# Mutating a nanobody against an archaeal helix-turn-helix protein

The target is a helix-turn-helix type 11 domain-containing protein from unclassified Candidatus Bathyarchaeota, possibly a single domain of it: MSTAKLKKDVLKHLQAKPLSLAELAVVMGLKEKRVFRLLRSLFEGSEIAPLRGPDGARKYRTTTEEEKEAAKKAKEGDEEIDDDEDDEEDE

The starting binder was this nanobody: QVQLQESGGGLVQAGGSLRLSCAASGSISSLNIAGWYRQAPGKQRELVAVIHKAAPFQADSVKGRFTISRDNAKNTVYLQMDSLRPEDTAVYYCNAEDYDDDGDDYWGQGTQVTVSS

Residues are numbered sequentially along each chain, without an antibody numbering scheme. All structures were computed, and each effect reflects the rating of a predicted interface rather than a measurement.

The site on the target combined helical residues, including F36, L39, R40 and F43, with strands carrying P50, R52, R58 and Y60, and a further patch around E67. The binder's CDR3 set Y99 among the target's nonpolar side chains and paired acidic residues with its arginines. CDR1 met the target's F43 and P50, CDR2 reached E67, and framework residues Y37 and W107 lay against the target's R52. Each variant mutated the best design so far and was compared with it.

## Variant 1: Y to F at position 99, D to E at position 100

Changing Y to F at position 99 and D to E at position 100, both in CDR3, raised computed binding. The phenylalanine gave up tyrosine's hydrogen bond to the target's L39 backbone, but kept its packing and added the target's F36 and L39. The longer E100 retained the salt bridge to the target's R40 and also packed against it, while binder D102 lost its bridge to R52. Better nonpolar contact may explain the gain, though neither mutation was isolated. Both were carried forward.

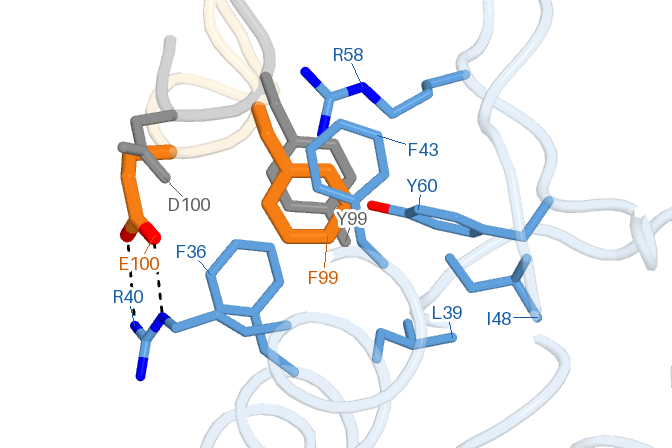
Y to F at position 99 and D to E at position 100, with old side chains gray, new ones orange and target residues, including F36, R40 and F43, blue. Throughout, dashed lines are the polar contacts of just the one model drawn; only those that persist from model to model count as bonds in the text.

## Variant 2: F to V at position 57, D to G at position 102

With F to V at position 57 in CDR2 and D to G at position 102 in CDR3, computed binding fell sharply. F57 had spanned the target's R61, T64 and E67, whereas the small valine reached only E67. Glycine lost the packing and salt bridge with the target's R58, and binder H52 lost its hydrogen bond to E67. Either mutation could have been responsible, and neither was kept.

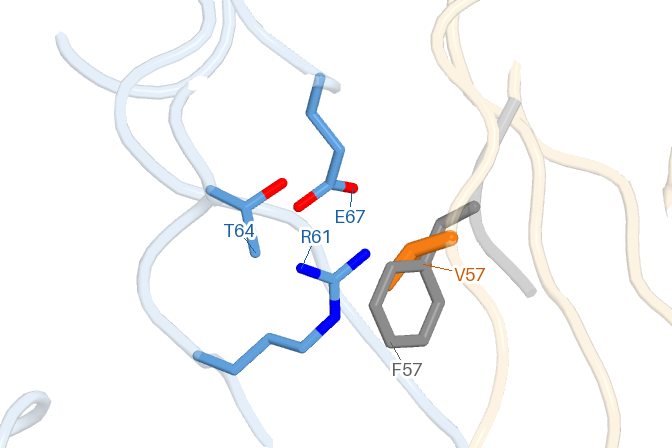
F to V at position 57, beside target R61, T64 and E67.

## Variant 3: F to E at position 57, D to Y at position 102

The predicted effect of F to E at position 57 with D to Y at position 102 was strongly negative. The binder could not be placed reliably, so its new contacts are unknown. Glutamate may have been repelled by the target's E67, or tyrosine may have crowded R52 and R58. Both were discarded.

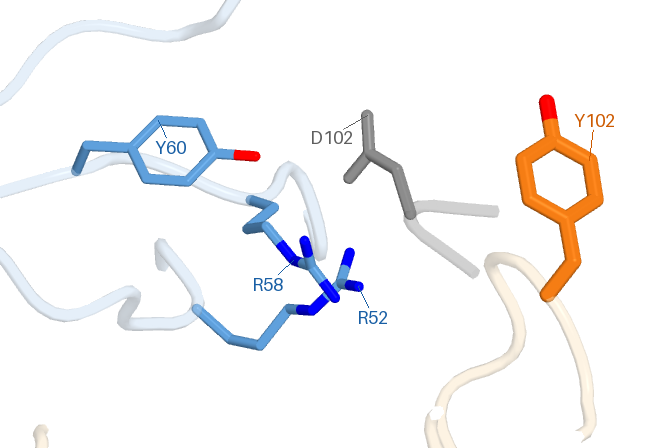
D to Y at position 102, overlaid on the earlier pose near target R52, R58 and Y60.

## Variant 4: D to L at position 101

D to L at position 101, in CDR3, sent computed binding far down and was dropped. The aspartate had only grazed the target's R58, yet the variant had no dependable binding geometry. Direct contacts do not explain this; the aspartate may have supported the loop's shape or complemented the nearby positive charge.

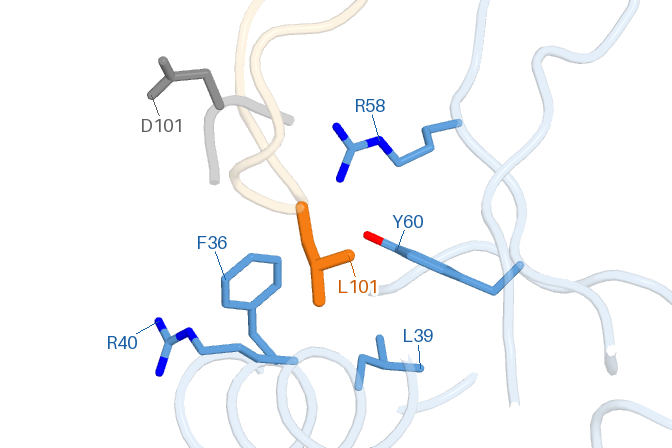
D to L at position 101, overlaid on the earlier pose near target F36, R40 and R58.

## Variant 5: P to Q at position 56, E to D at position 100

Combining P to Q at position 56 in CDR2 with E to D at position 100 had a large negative predicted effect. Proline had brushed the target's E67 and A70, and glutamine brushed only E67. The shorter D100 kept the salt bridge to the target's R40 but not the packing. The binder also shifted, losing its H52 hydrogen bond to the target's E67 and its F57 contact with T64. The pair was rejected, with the cause unresolved.

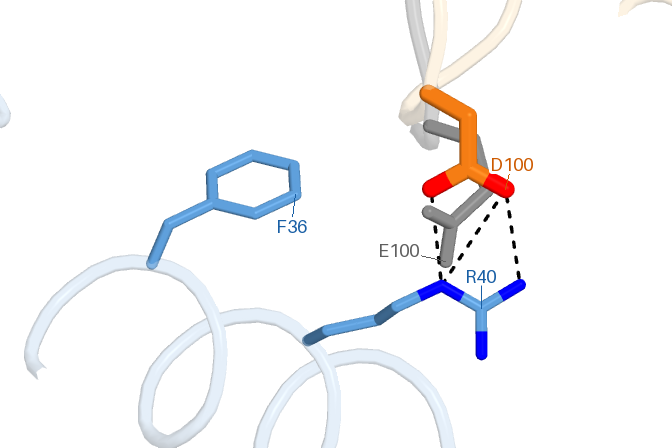
E to D at position 100, beside target F36 and R40.

## Variant 6: K to Q at position 53

Computed binding was essentially unchanged by K to Q at position 53, in CDR2. Like lysine, glutamine packed against the target's F43 and hydrogen-bonded to its backbone. It added a hydrogen bond to the target's S46, and binder F99 reached I48, but these extra contacts brought no evident benefit. Lysine stayed.

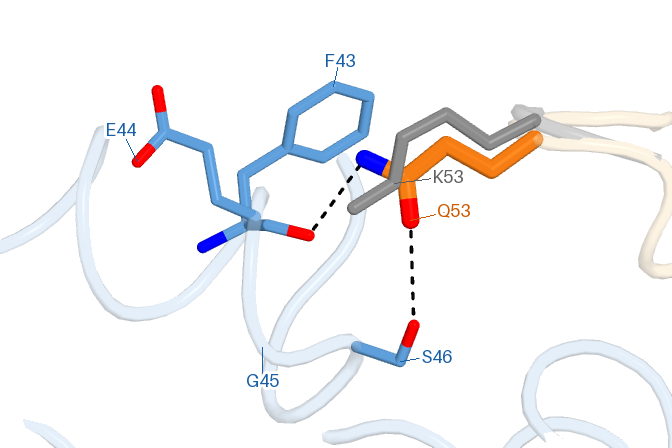
K to Q at position 53, near target F43, E44 and S46.

## Variant 7: D to P at position 105

D to P at position 105, in CDR3, had a positive predicted effect and was carried forward. Aspartate had both packed against the target's R52 and formed a salt bridge with it; proline kept only the packing. Because proline restricts the backbone, it may have steadied the loop enough to outweigh the lost charge pair.

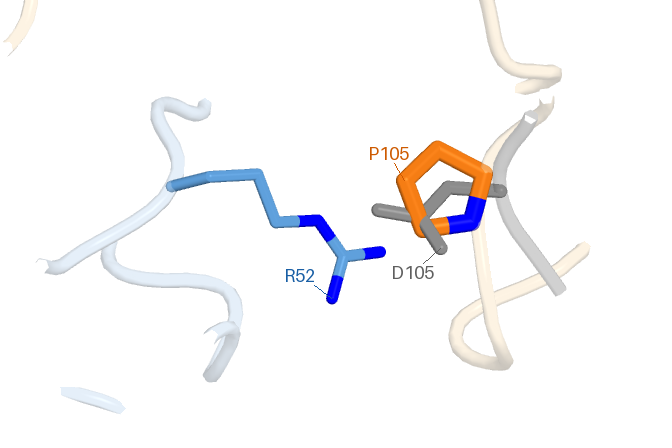
D to P at position 105, against target R52.

## Variant 8: N to F at position 95, G to P at position 103

Computed binding dropped steeply with N to F at position 95 and G to P at position 103, both in CDR3. N95 had lightly touched the target's R52, and phenylalanine made no consistent contact. G103's backbone hydrogen bond to R52 vanished, as did binder W107's packing there, although F99 gained the target's I48. Proline lacks an amide hydrogen and cannot adopt many of glycine's conformations, so it may have distorted the loop, but the bulky phenylalanine could also have interfered. Neither was retained.

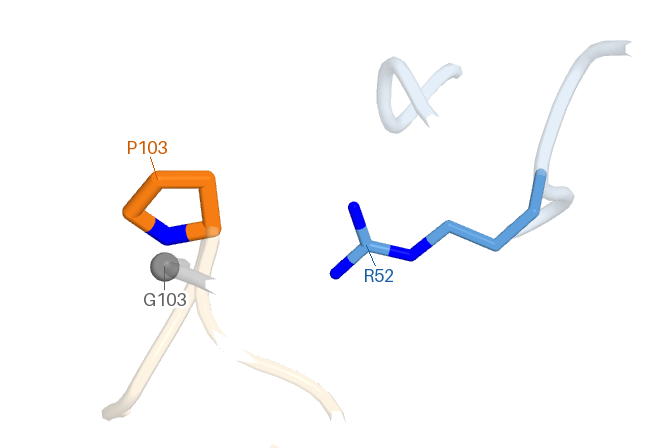
G to P at position 103, beside target R52.

## Variant 9: F to N at position 99

The predicted effect of F to N at position 99 was severely negative. Phenylalanine had nestled among the target's F36, L39, R40, F43, P50 and Y60, whereas asparagine left the binder's placement uncertain. A small polar side chain probably could not fill this largely hydrophobic pocket. F99 remained.

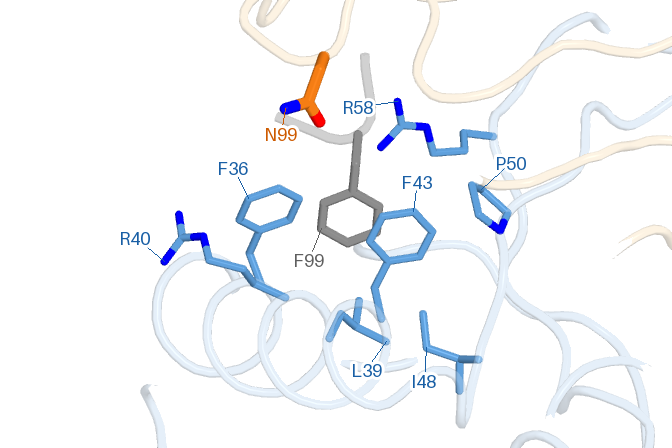
F to N at position 99, overlaid on the earlier pose among target F36, L39, F43 and P50.

## Variant 10: A to L at position 54

A to L at position 54, in CDR2, left computed binding about level. Alanine had skimmed the target's A70 and A74, and leucine packed against A74. This small patch at the interface's edge apparently offered little to gain, so alanine was kept.

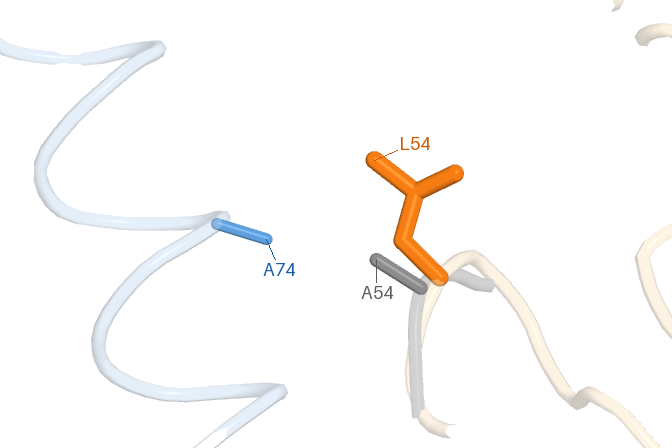
A to L at position 54, beside target A74.

## Variant 11: I to V at position 33, F to W at position 99

Pairing I to V at position 33 in CDR1 with F to W at position 99 greatly lowered computed binding. Valine kept the target's P50 but lost F43. Tryptophan added packing on the target's R58 but lost F36, L39 and R40. Binder N32 also left the target's F43, and binder H52 left A49 and E67. The larger ring may have fitted poorly, though the shortened side chain at 33 could share the blame. Both were set aside.

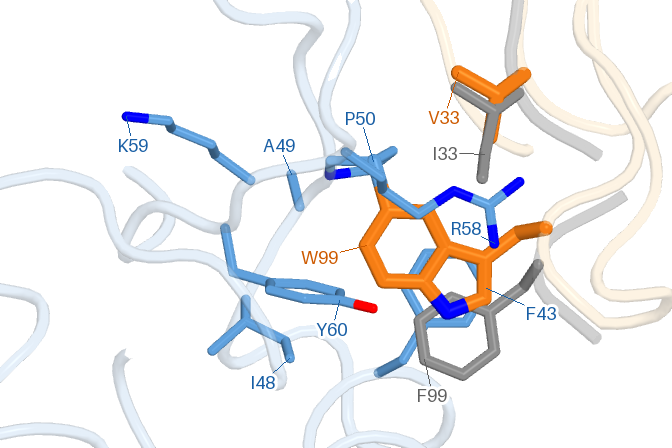
F to W at position 99 and I to V at position 33, near target F43, P50, R58 and Y60.

## Variant 12: E to Y at position 100, P to W at position 105

E to Y at position 100 with P to W at position 105 had a strongly negative predicted effect. Tyrosine packed against the target's R40 and F43 and hydrogen-bonded to E44, but could not form glutamate's salt bridge with R40. Tryptophan still lay against the target's R52, and binder F99 gained I48. The added contacts perhaps failed to offset the lost charge or proline's rigidity. Neither mutation went forward.

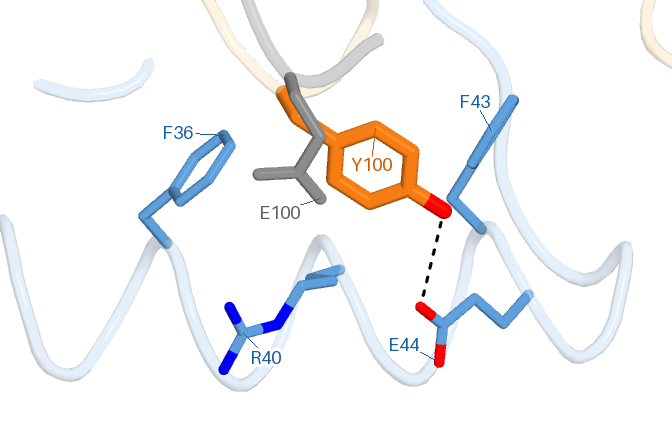
E to Y at position 100, near target R40, F43 and E44.

## Variant 13: D to P at position 102

Computed binding went up with D to P at position 102, which joined the best design so far. In the preceding design, aspartate had only packed against the target's R58, with no salt bridge. Proline kept that contact, added the target's F36 and made a backbone hydrogen bond to R52. Its compact ring plausibly supplied both nonpolar surface and a suitable bend.

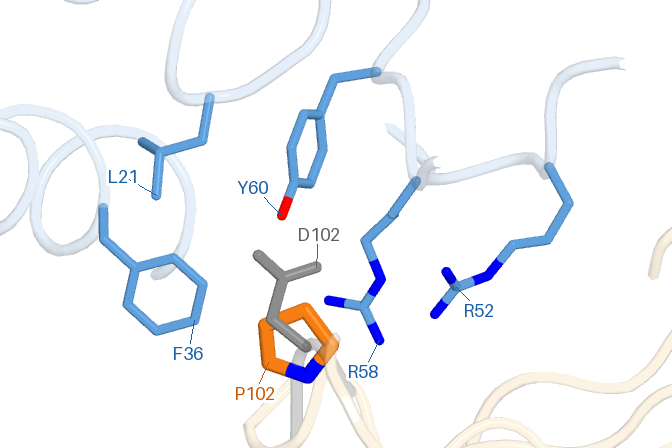
D to P at position 102, among target F36, R52 and R58.

## Variant 14: F to D at position 99, P to E at position 105

With F to D at position 99 and P to E at position 105, computed binding plunged, and no trustworthy arrangement of the complex emerged. The mutations removed the ring in the target's hydrophobic pocket and the proline against its R52. Burying a charge is costly, and the result with asparagine suggests that position 99 alone could account for the fall. Both were dropped.

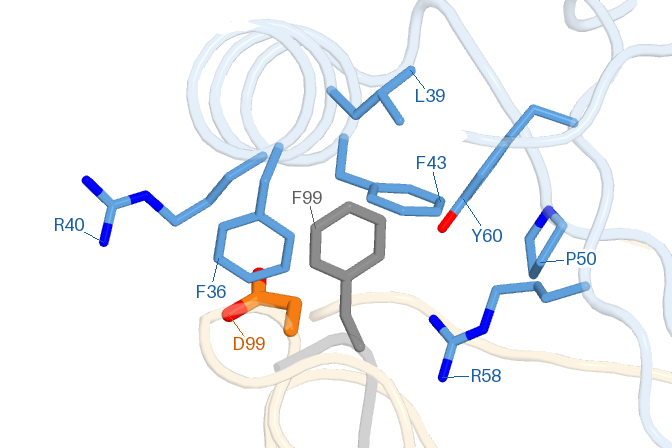
F to D at position 99, near target F36, L39, F43 and Y60.

## Variant 15: P to R at position 56

The predicted effect of P to R at position 56 was neutral. Proline had grazed the target's E67 and A70, while arginine only grazed E67, forming no salt bridge despite its opposite charge. Proline was retained, although it did not appear essential.

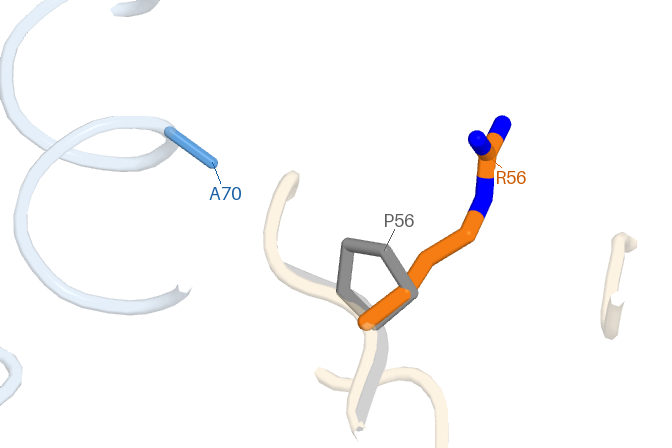
P to R at position 56, near target A70.

## Variant 16: K to R at position 53

K to R at position 53 scarcely moved computed binding and was not adopted. Lysine had packed against the target's F43 and hydrogen-bonded to the backbone of F43 and E44. Arginine kept only the E44 bond, and binder K63 lost its salt bridge to the target's E66. As with glutamine, the position seemed tolerant of another long polar side chain.

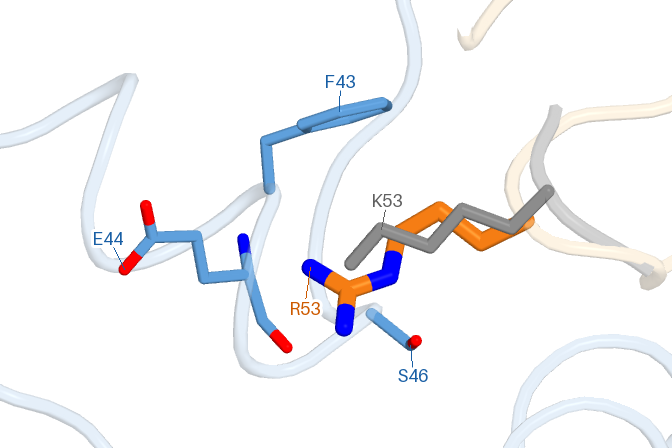
K to R at position 53, near target F43, E44 and S46.

## The final design and what this target wants

The best design overall was variant 13: QVQLQESGGGLVQAGGSLRLSCAASGSISSLNIAGWYRQAPGKQRELVAVIHKAAPFQADSVKGRFTISRDNAKNTVYLQMDSLRPEDTAVYYCNAEDFEDPGDPYWGQGTQVTVSS

It carried Y to F at position 99, D to E at position 100, and D to P at positions 102 and 105. Its computed binding was far above that of the starting nanobody, and its interface was predicted with confidence.

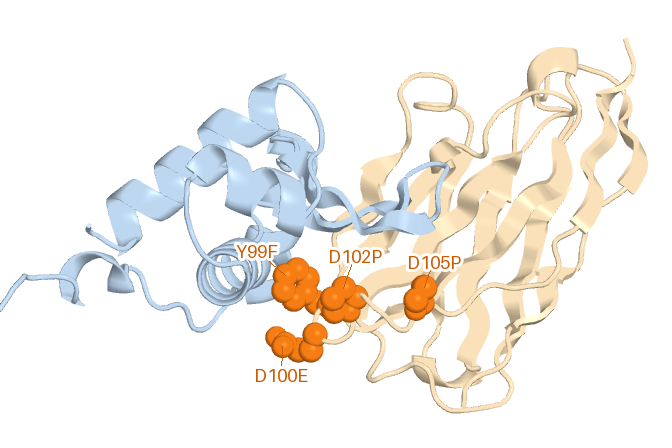
The final complex, with the target pale blue, the binder pale orange and side chains differing from the start as orange spheres.

The predictions favor a CDR3 that fills the target's hydrophobic pocket with phenylalanine at binder position 99, beside a glutamate at 100 that reaches the target's R40. They favor prolines at 102 and 105, against the target's R58 and R52, while binder E97 pairs with both arginines and D101 is left intact. Supporting contacts worth preserving come from binder I33 on the target's F43 and P50, binder H52 and F57 around E67, and binder Y37 and W107 on R52. Binder positions 53, 54 and 56 allowed substitutions without predicted gain.

The predictions most clearly disfavor a small polar side chain at 99 and leucine at 101. Smaller or acidic residues at 57, proline at 103, and bulkier aromatics at 95, 99, 100, 102 or 105 also warrant caution, although each was tested only alongside another mutation.